Scientist: The target is a Bacteroidales protein containing a co-chaperone DjlA N-terminal domain. Its site spans helices and loops, mixing hydrophobic and acidic side chains.

Target sequence: MNVILSKQEKYAIVSVLIKIMEADGIIDPHEVEFLDGVLVDLNISEQEMEIIQEYDLGQDIAIIKQLSNEKMNAAKELFIKMAKCDGYADPRELQIISSLA

Starting nanobody: QVQLVESGGGLVQAGGSLRLSCAASGITGKPPIMAWYRQDPGKQRALVARIILDILKYYDDSVKGRFTISRDNAKNTVHLQMNSLKPEDTAVYYCNAEDLWEEEEYWGQGTQVTVSS

Here is the predicted structure of the unmutated complex.
Amino acid sequence: MNVILSKQEKYAIVSVLIKIMEADGIIDPHEVEFLDGVLVDLNISEQEMEIIQEYDLGQDIAIIKQLSNEKMNAAKELFIKMAKCDGYADPRELQIISSLA
Amino acid sequence: QVQLVESGGGLVQAGGSLRLSCAASGITGKPPIMAWYRQDPGKQRALVARIILDILKYYDDSVKGRFTISRDNAKNTVHLQMNSLKPEDTAVYYCNAEDLWEEEEYWGQGTQVTVSS
Repeated sequence: MNVILSKQEKYAIVSVLIKIMEADGIIDPHEVEFLDGVLVDLNISEQEMEIIQEYDLGQDIAIIKQLSNEKMNAAKELFIKMAKCDGYADPRELQIISSLA
Repeated sequence: QVQLVESGGGLVQAGGSLRLSCAASGITGKPPIMAWYRQDPGKQRALVARIILDILKYYDDSVKGRFTISRDNAKNTVHLQMNSLKPEDTAVYYCNAEDLWEEEEYWGQGTQVTVSS
């Protein structure tokens, strides 16, 4: 991430990444590794994760749609990378990403 | 060589508490995903709680607010604190770990939890 994010923006982005990871009901090791990297980069604590897990997709969409173009492009890059961790994207993951357009 | 050993099961009255523990050995490094499953008679194992990266926790809706999954800081040990137990919680509880590098699942032997009314 090359941009400075507010607390709400970080939480919504991580919440979407988790929802993409969960979308097909199977937790992929590559997705877990990617998520770990993002959590380290954004310095997300256990307490913050408890807050993030309470976010629903509607709340996530509302926050993400207000992002500047620079922040939006950076977030979409992360979402697409998560969805393609094993070399292809599941339709359910792509549907989550498209709802943010 | 990988071993998961559960403990802490038993007989308890409704409304009571139990703490399950699962010690993992023989796994290289810290397994990123550990979980508790349960098996009712004649049914398939069902997820009760999962912990990913020591930080991301999931619970079945029927146990939210009553059960807490946790992991010891330096250990491959996972715990399930079971409060406000109900007769419906009676099952065999299994510890599960996933090894990212081998893409293998490991299971414990199971521990019986019996909640009397």

Colleague: All structures and binding effects here are model predictions, so experiments might show otherwise. Numbering is sequential along each chain, not by an antibody scheme. Initially, the binder's CDR2 loop makes most of the contacts. Each round edits the best binder so far, called the reference.

Scientist: Does G29I/P31F/P32N strengthen or weaken the complex?

Colleague: It is predicted to strengthen it greatly, and becomes the reference. In CDR1, F31 lies against target E33 and D36, where proline made no lasting contact; I29 and N32 make none. Binder I55 trades target S45 for L39 and I44, binder W101 gains target P29, and binder I52 leaves target I27. Removing two prolines may reshape the loop, but no single edit can take the credit.

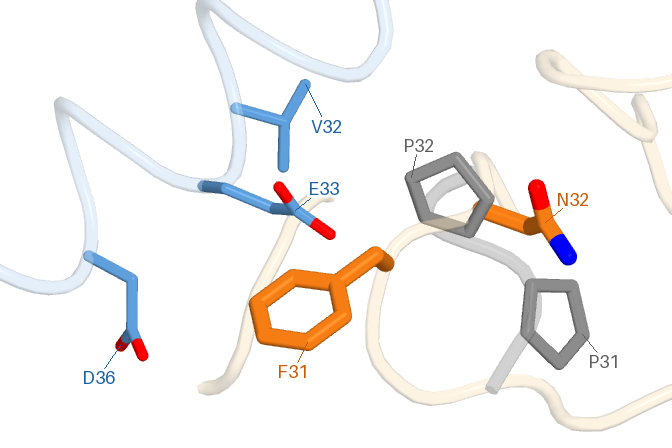
P31F/P32N near target V32, E33 and D36, with the old binder overlaid on the new pose (old side chains gray, new orange, target blue). Each close-up shows one of several predicted models, with close polar atoms joined by dashes; only those that persist from model to model count as bonds in the text.

Scientist: With I55Y/W101Y/E104R, would the complex be more or less stable?

Colleague: Less stable, by prediction. In CDR2, Y55 keeps target E46 and M49 but loses L39 and I44, a plausible hydrophobic cost. In CDR3, Y101 loses target H30 and hydrogen-bonds to E33, while position 104 stays out of contact.

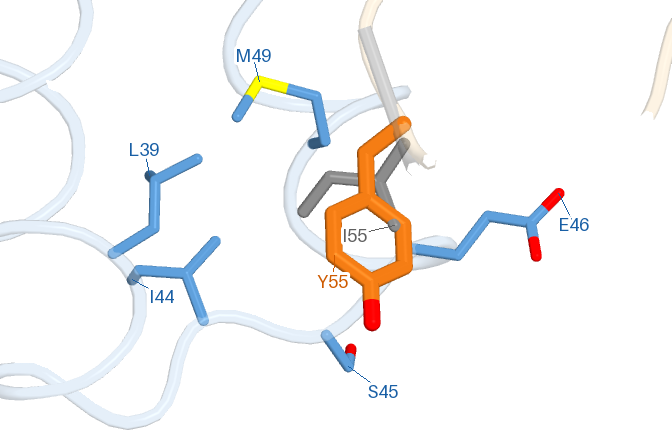
I55Y beside target L39, I44, E46 and M49.

Scientist: Where does I33F/L56G stand against the reference?

Colleague: Far behind in predicted binding, with no reliable pose. Binder I33 touched target I27, and binder L56 sat against target I18, M49 and Q53. Glycine would leave that patch uncovered, though either edit could be responsible.

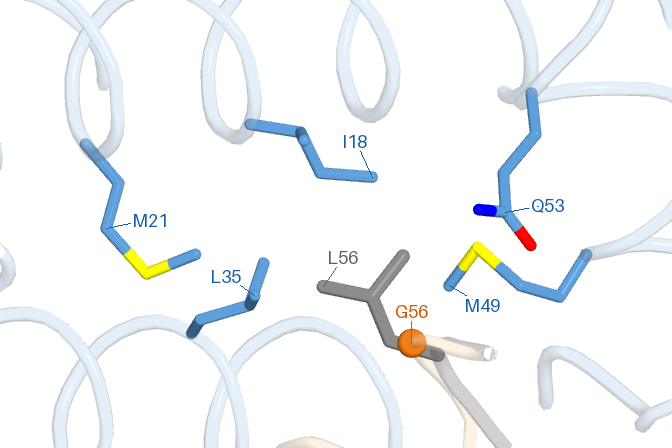
L56G, overlaid on the earlier pose, near target I18, M49 and Q53.

Scientist: Does L53A strengthen or weaken binding?

Colleague: It weakens predicted binding. This CDR2 leucine rests on V32, L35 and D36 of a target helix. Alanine only grazes V32 and D36, apparently too short to cover that surface, and binder F31 loses target D36 too.

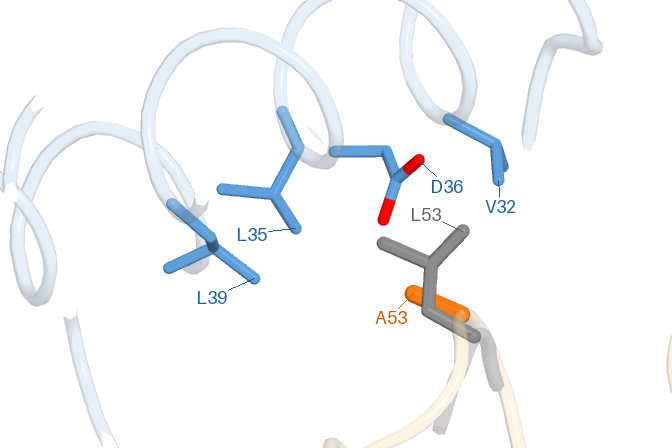
L53A facing target V32, L35 and D36.

Scientist: Would F31Y/I55E/L56I make the complex more or less stable?

Colleague: Much less stable in the model, which cannot place the binder with confidence. Glutamate would bring a negative charge to where binder I55 met hydrophobic target L39, I44 and M49 and acidic E46. That seems unfavorable, but the other edits may contribute.

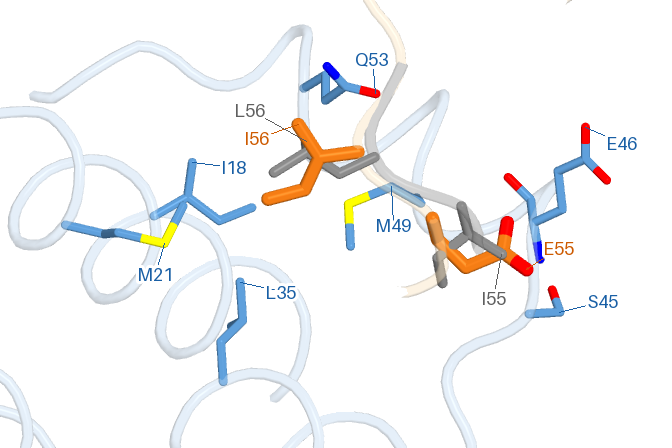
L56I and I55E, overlaid on the earlier pose, near target I18, E46 and M49.

Scientist: How does F31M/I33T/W101Y compare with the reference?

Colleague: It is predicted to fall behind. M31 merely brushes target E33, T33 loses target I27, and Y101 hydrogen-bonds to target E33. Binder I52 picks up target I27 while binder I55 loses target I44. Thinner CDR1 packing may explain the drop.

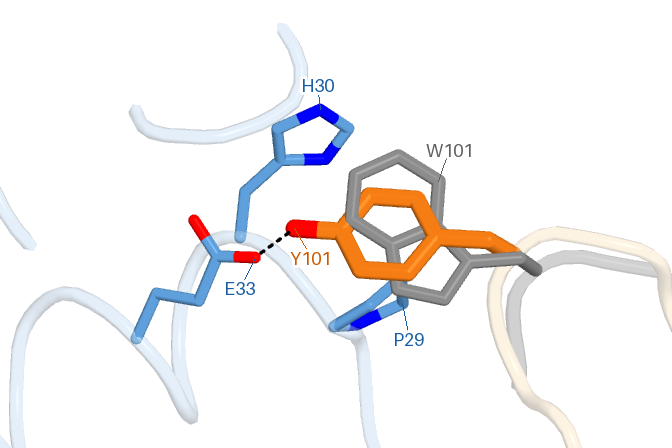
W101Y beside target P29, H30 and E33.

Scientist: Does L53F tighten or loosen the complex?

Colleague: It is expected to loosen it greatly, and no dependable pose emerges. Since alanine also loses ground, the space against target V32, L35 and D36 seems to suit leucine's size and shape.

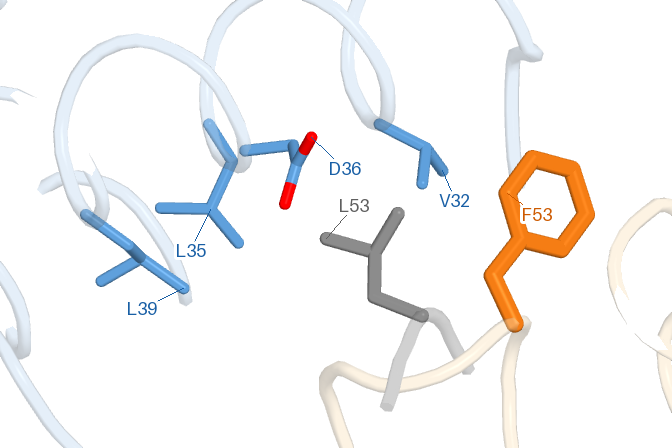
L53F with target V32, L35, D36 and L39.

Scientist: With F31I/I52L/I55F, is the complex more or less stable?

Colleague: Much less stable, as modelled. I31 gives up target E33 and D36 and only skims V32, while L52 keeps its contact with target V32. F55 loses target I44, as tyrosine did, hinting that rings fit poorly there.

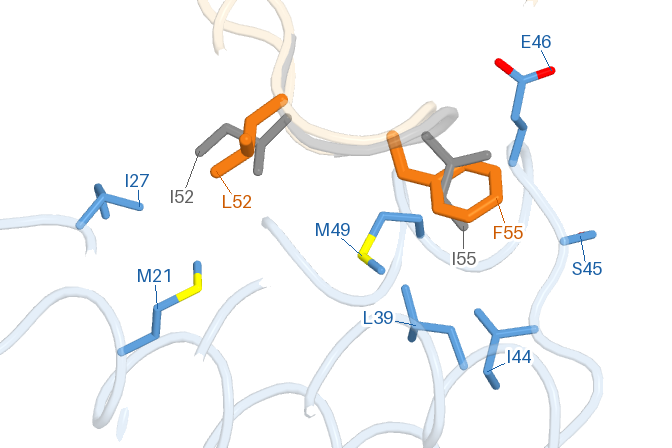
I55F and I52L among target I27, L39, I44 and M49.

Scientist: Where does L53M/L56F/L100V stand?

Colleague: Far behind the reference, by prediction. The leucines covered separate target patches: V32, L35 and D36; I18, M49 and Q53; and P29. Without a trustworthy pose, the contacts cannot tell us which change matters.

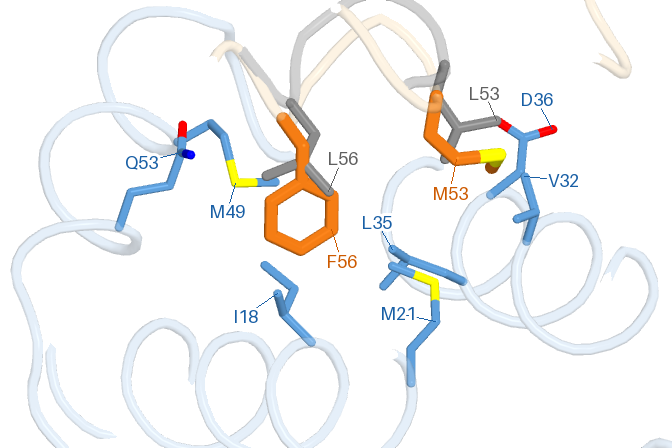
L56F and L53M, overlaid on the earlier pose, near target I18, V32, L35 and M49.

Scientist: Does F31I alone strengthen or weaken the complex?

Colleague: Neither, in the prediction, so the reference keeps F31. Isoleucine loses target E33 and D36, and binder I55 loses target L39. The phenylalanine's contacts therefore look dispensable.

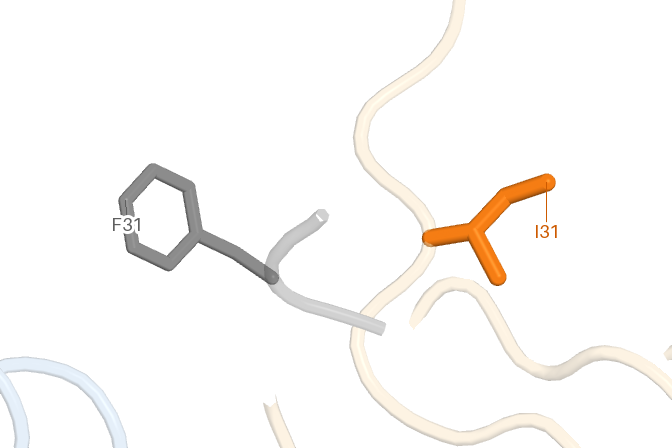
F31I, with the old binder overlaid on the new pose and no target residue near enough to draw.

Scientist: Would L53F/L56K leave the complex more or less stable?

Colleague: Much less stable, as computed, with the pose uncertain. L53F was already costly alone, so this says little about lysine near target I18 and M49.

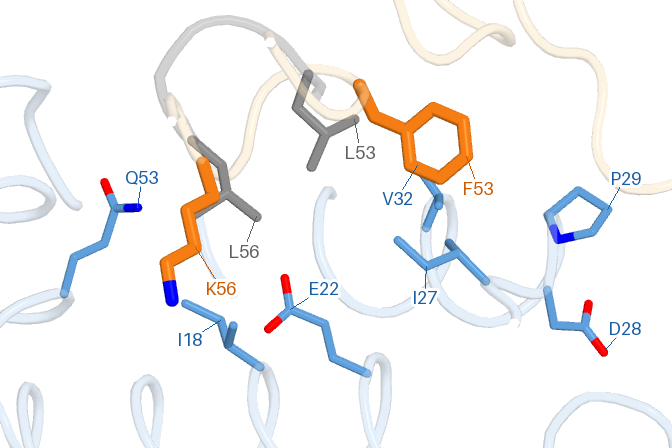
L56K/L53F, overlaid on the earlier pose, near target I18, E22, V32 and Q53.

Scientist: How does L56R compare with the reference?

Colleague: It trails far behind in predicted binding and has no reliable pose. Leucine covered target I18, M49 and Q53. A charged group probably suits this largely hydrophobic patch poorly, despite the acidic residues around it.

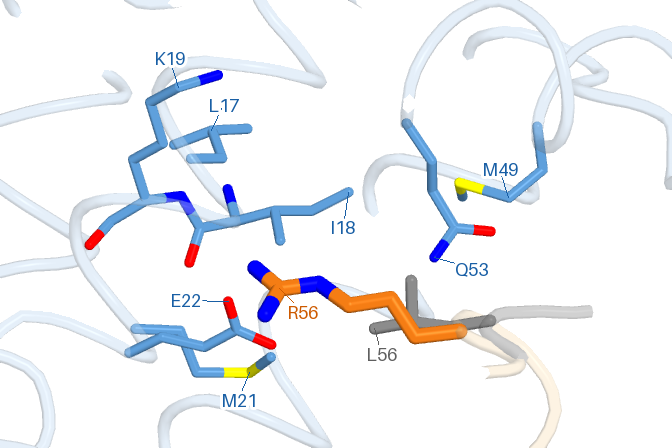
L56R, overlaid on the earlier pose, near target I18, E22, M49 and Q53.

Scientist: Does W101Y alone strengthen or weaken binding?

Colleague: It strengthens predicted binding and is carried forward. Tryptophan lay against target P29, H30 and E33. Tyrosine keeps P29 and hydrogen-bonds to E33, whose carboxylate is a natural partner for a hydroxyl. The earlier losses involving W101Y thus probably came from its companion edits.

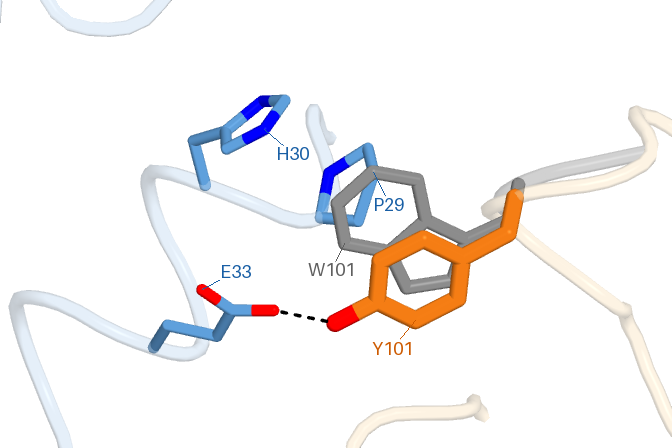
W101Y with target P29, H30 and E33.

Scientist: With T28N/Y58K, would the complex be more or less stable?

Colleague: Much less stable, the model suggests. Position 28 stays out of contact. Binder Y58 leaned on target E22 and hydrogen-bonded to it, whereas lysine hardly reaches it. Binder R50 gains a salt bridge to target E22 and contact with I27, and binder L100 gains target V32, but binder F31 loses its contacts. The gains apparently fail to compensate.

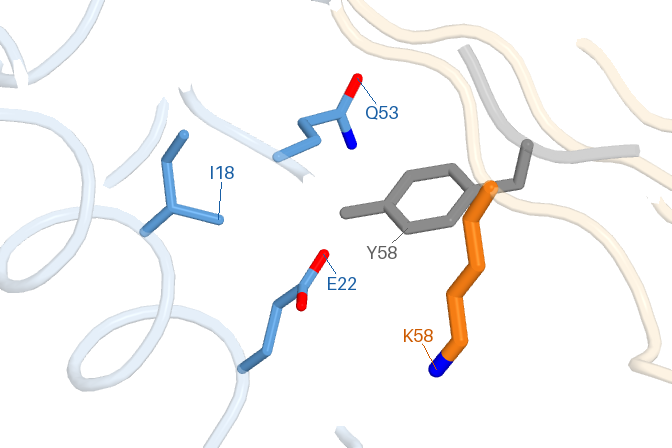
Y58K near target I18, E22 and Q53.

Scientist: Where does I52V/K57R/Y101D stand?

Colleague: Far behind by prediction, without a credible pose. Binder I52 touched target V32, and binder K57 formed a salt bridge with target E46. Aspartate at 101 might repel target E33, but the edits cannot be separated.

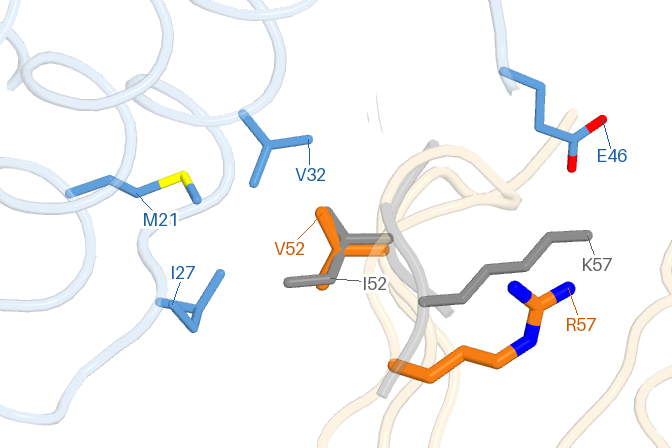
I52V and K57R with target M21, I27, V32 and E46.

Scientist: Does F31P/L56F/Y101H strengthen or weaken the complex?

Colleague: It is predicted to weaken it sharply, leaving the pose unresolved. It restores a CDR1 proline, replaces the leucine facing target I18 and M49, and removes the tyrosine bonded to target E33. Any of these could matter.

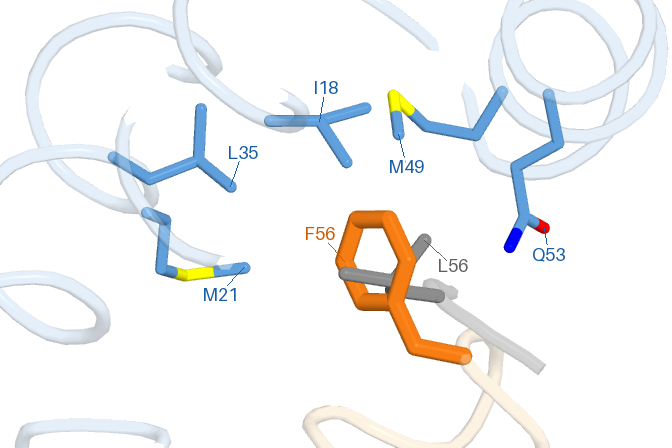
L56F near target I18, M21, M49 and Q53.

Scientist: Would L56Y/E103R make the complex more or less stable?

Colleague: More stable, as modelled, and both edits enter the reference. Y56 keeps leucine's contacts with target I18, M49 and Q53 and adds a hydrogen bond to E22. In CDR3, R103 hydrogen-bonds to the backbone of target I27, where glutamate had no lasting contact. Binder K57 gains packing against target E46, while binder I33 eases off target I27. Either new bond could help.

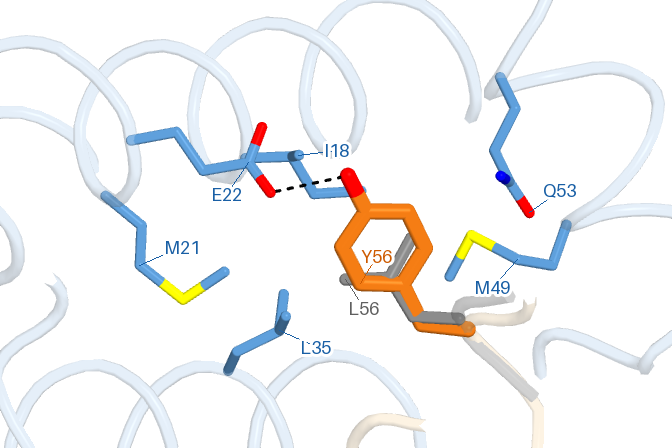
L56Y among target I18, E22, M49 and Q53.

Scientist: How does I33W compare with the reference?

Colleague: It falls far behind in predicted binding. Tryptophan rests on target I27, which isoleucine now only grazes, and binder K57 loses its packing against target E46. These contacts hardly explain so large a drop; the bulk may disturb neighboring loops.

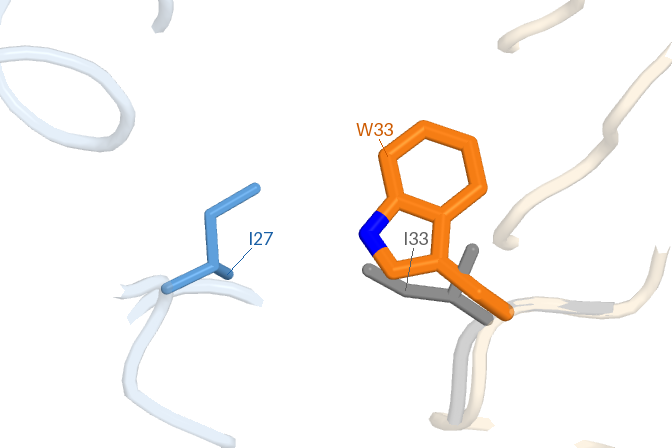
I33W beside target I27.

Scientist: Which design is best overall?

Colleague: The one carrying G29I/P31F/P32N/L56Y/W101Y/E103R, predicted to bind far better than the start.

Its sequence: QVQLVESGGGLVQAGGSLRLSCAASGITIKFNIMAWYRQDPGKQRALVARIILDIYKYYDDSVKGRFTISRDNAKNTVHLQMNSLKPEDTAVYYCNAEDLYEREEYWGQGTQVTVSS

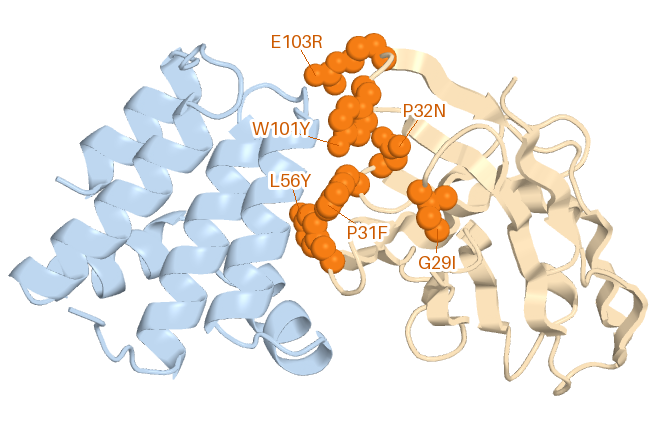
The final complex, with the target pale blue, the binder pale orange and side chains changed from the start as orange spheres.

Scientist: What does this target want from a binder?

Colleague: The predictions favor an aliphatic core in CDR2: leucine at 53 against target V32, L35 and D36, and probably isoleucine at 55 against target L39, I44 and M49. Around it, they favor partners for the acidic residues: tyrosine at 56 for target E22, lysine at 57 for target E46, and tyrosine at 101 for target E33. Binder L100 and R103 meet the target around I27. The CDR1 without its prolines is preferred, with phenylalanine or isoleucine at 31.

They argue against alanine or phenylalanine at 53, arginine at 56 and tryptophan at 33. Less certainly, since the edits came in groups, they also disfavor rings or negative charge at 55, glycine at 56, lysine at 58 and aspartate at 101.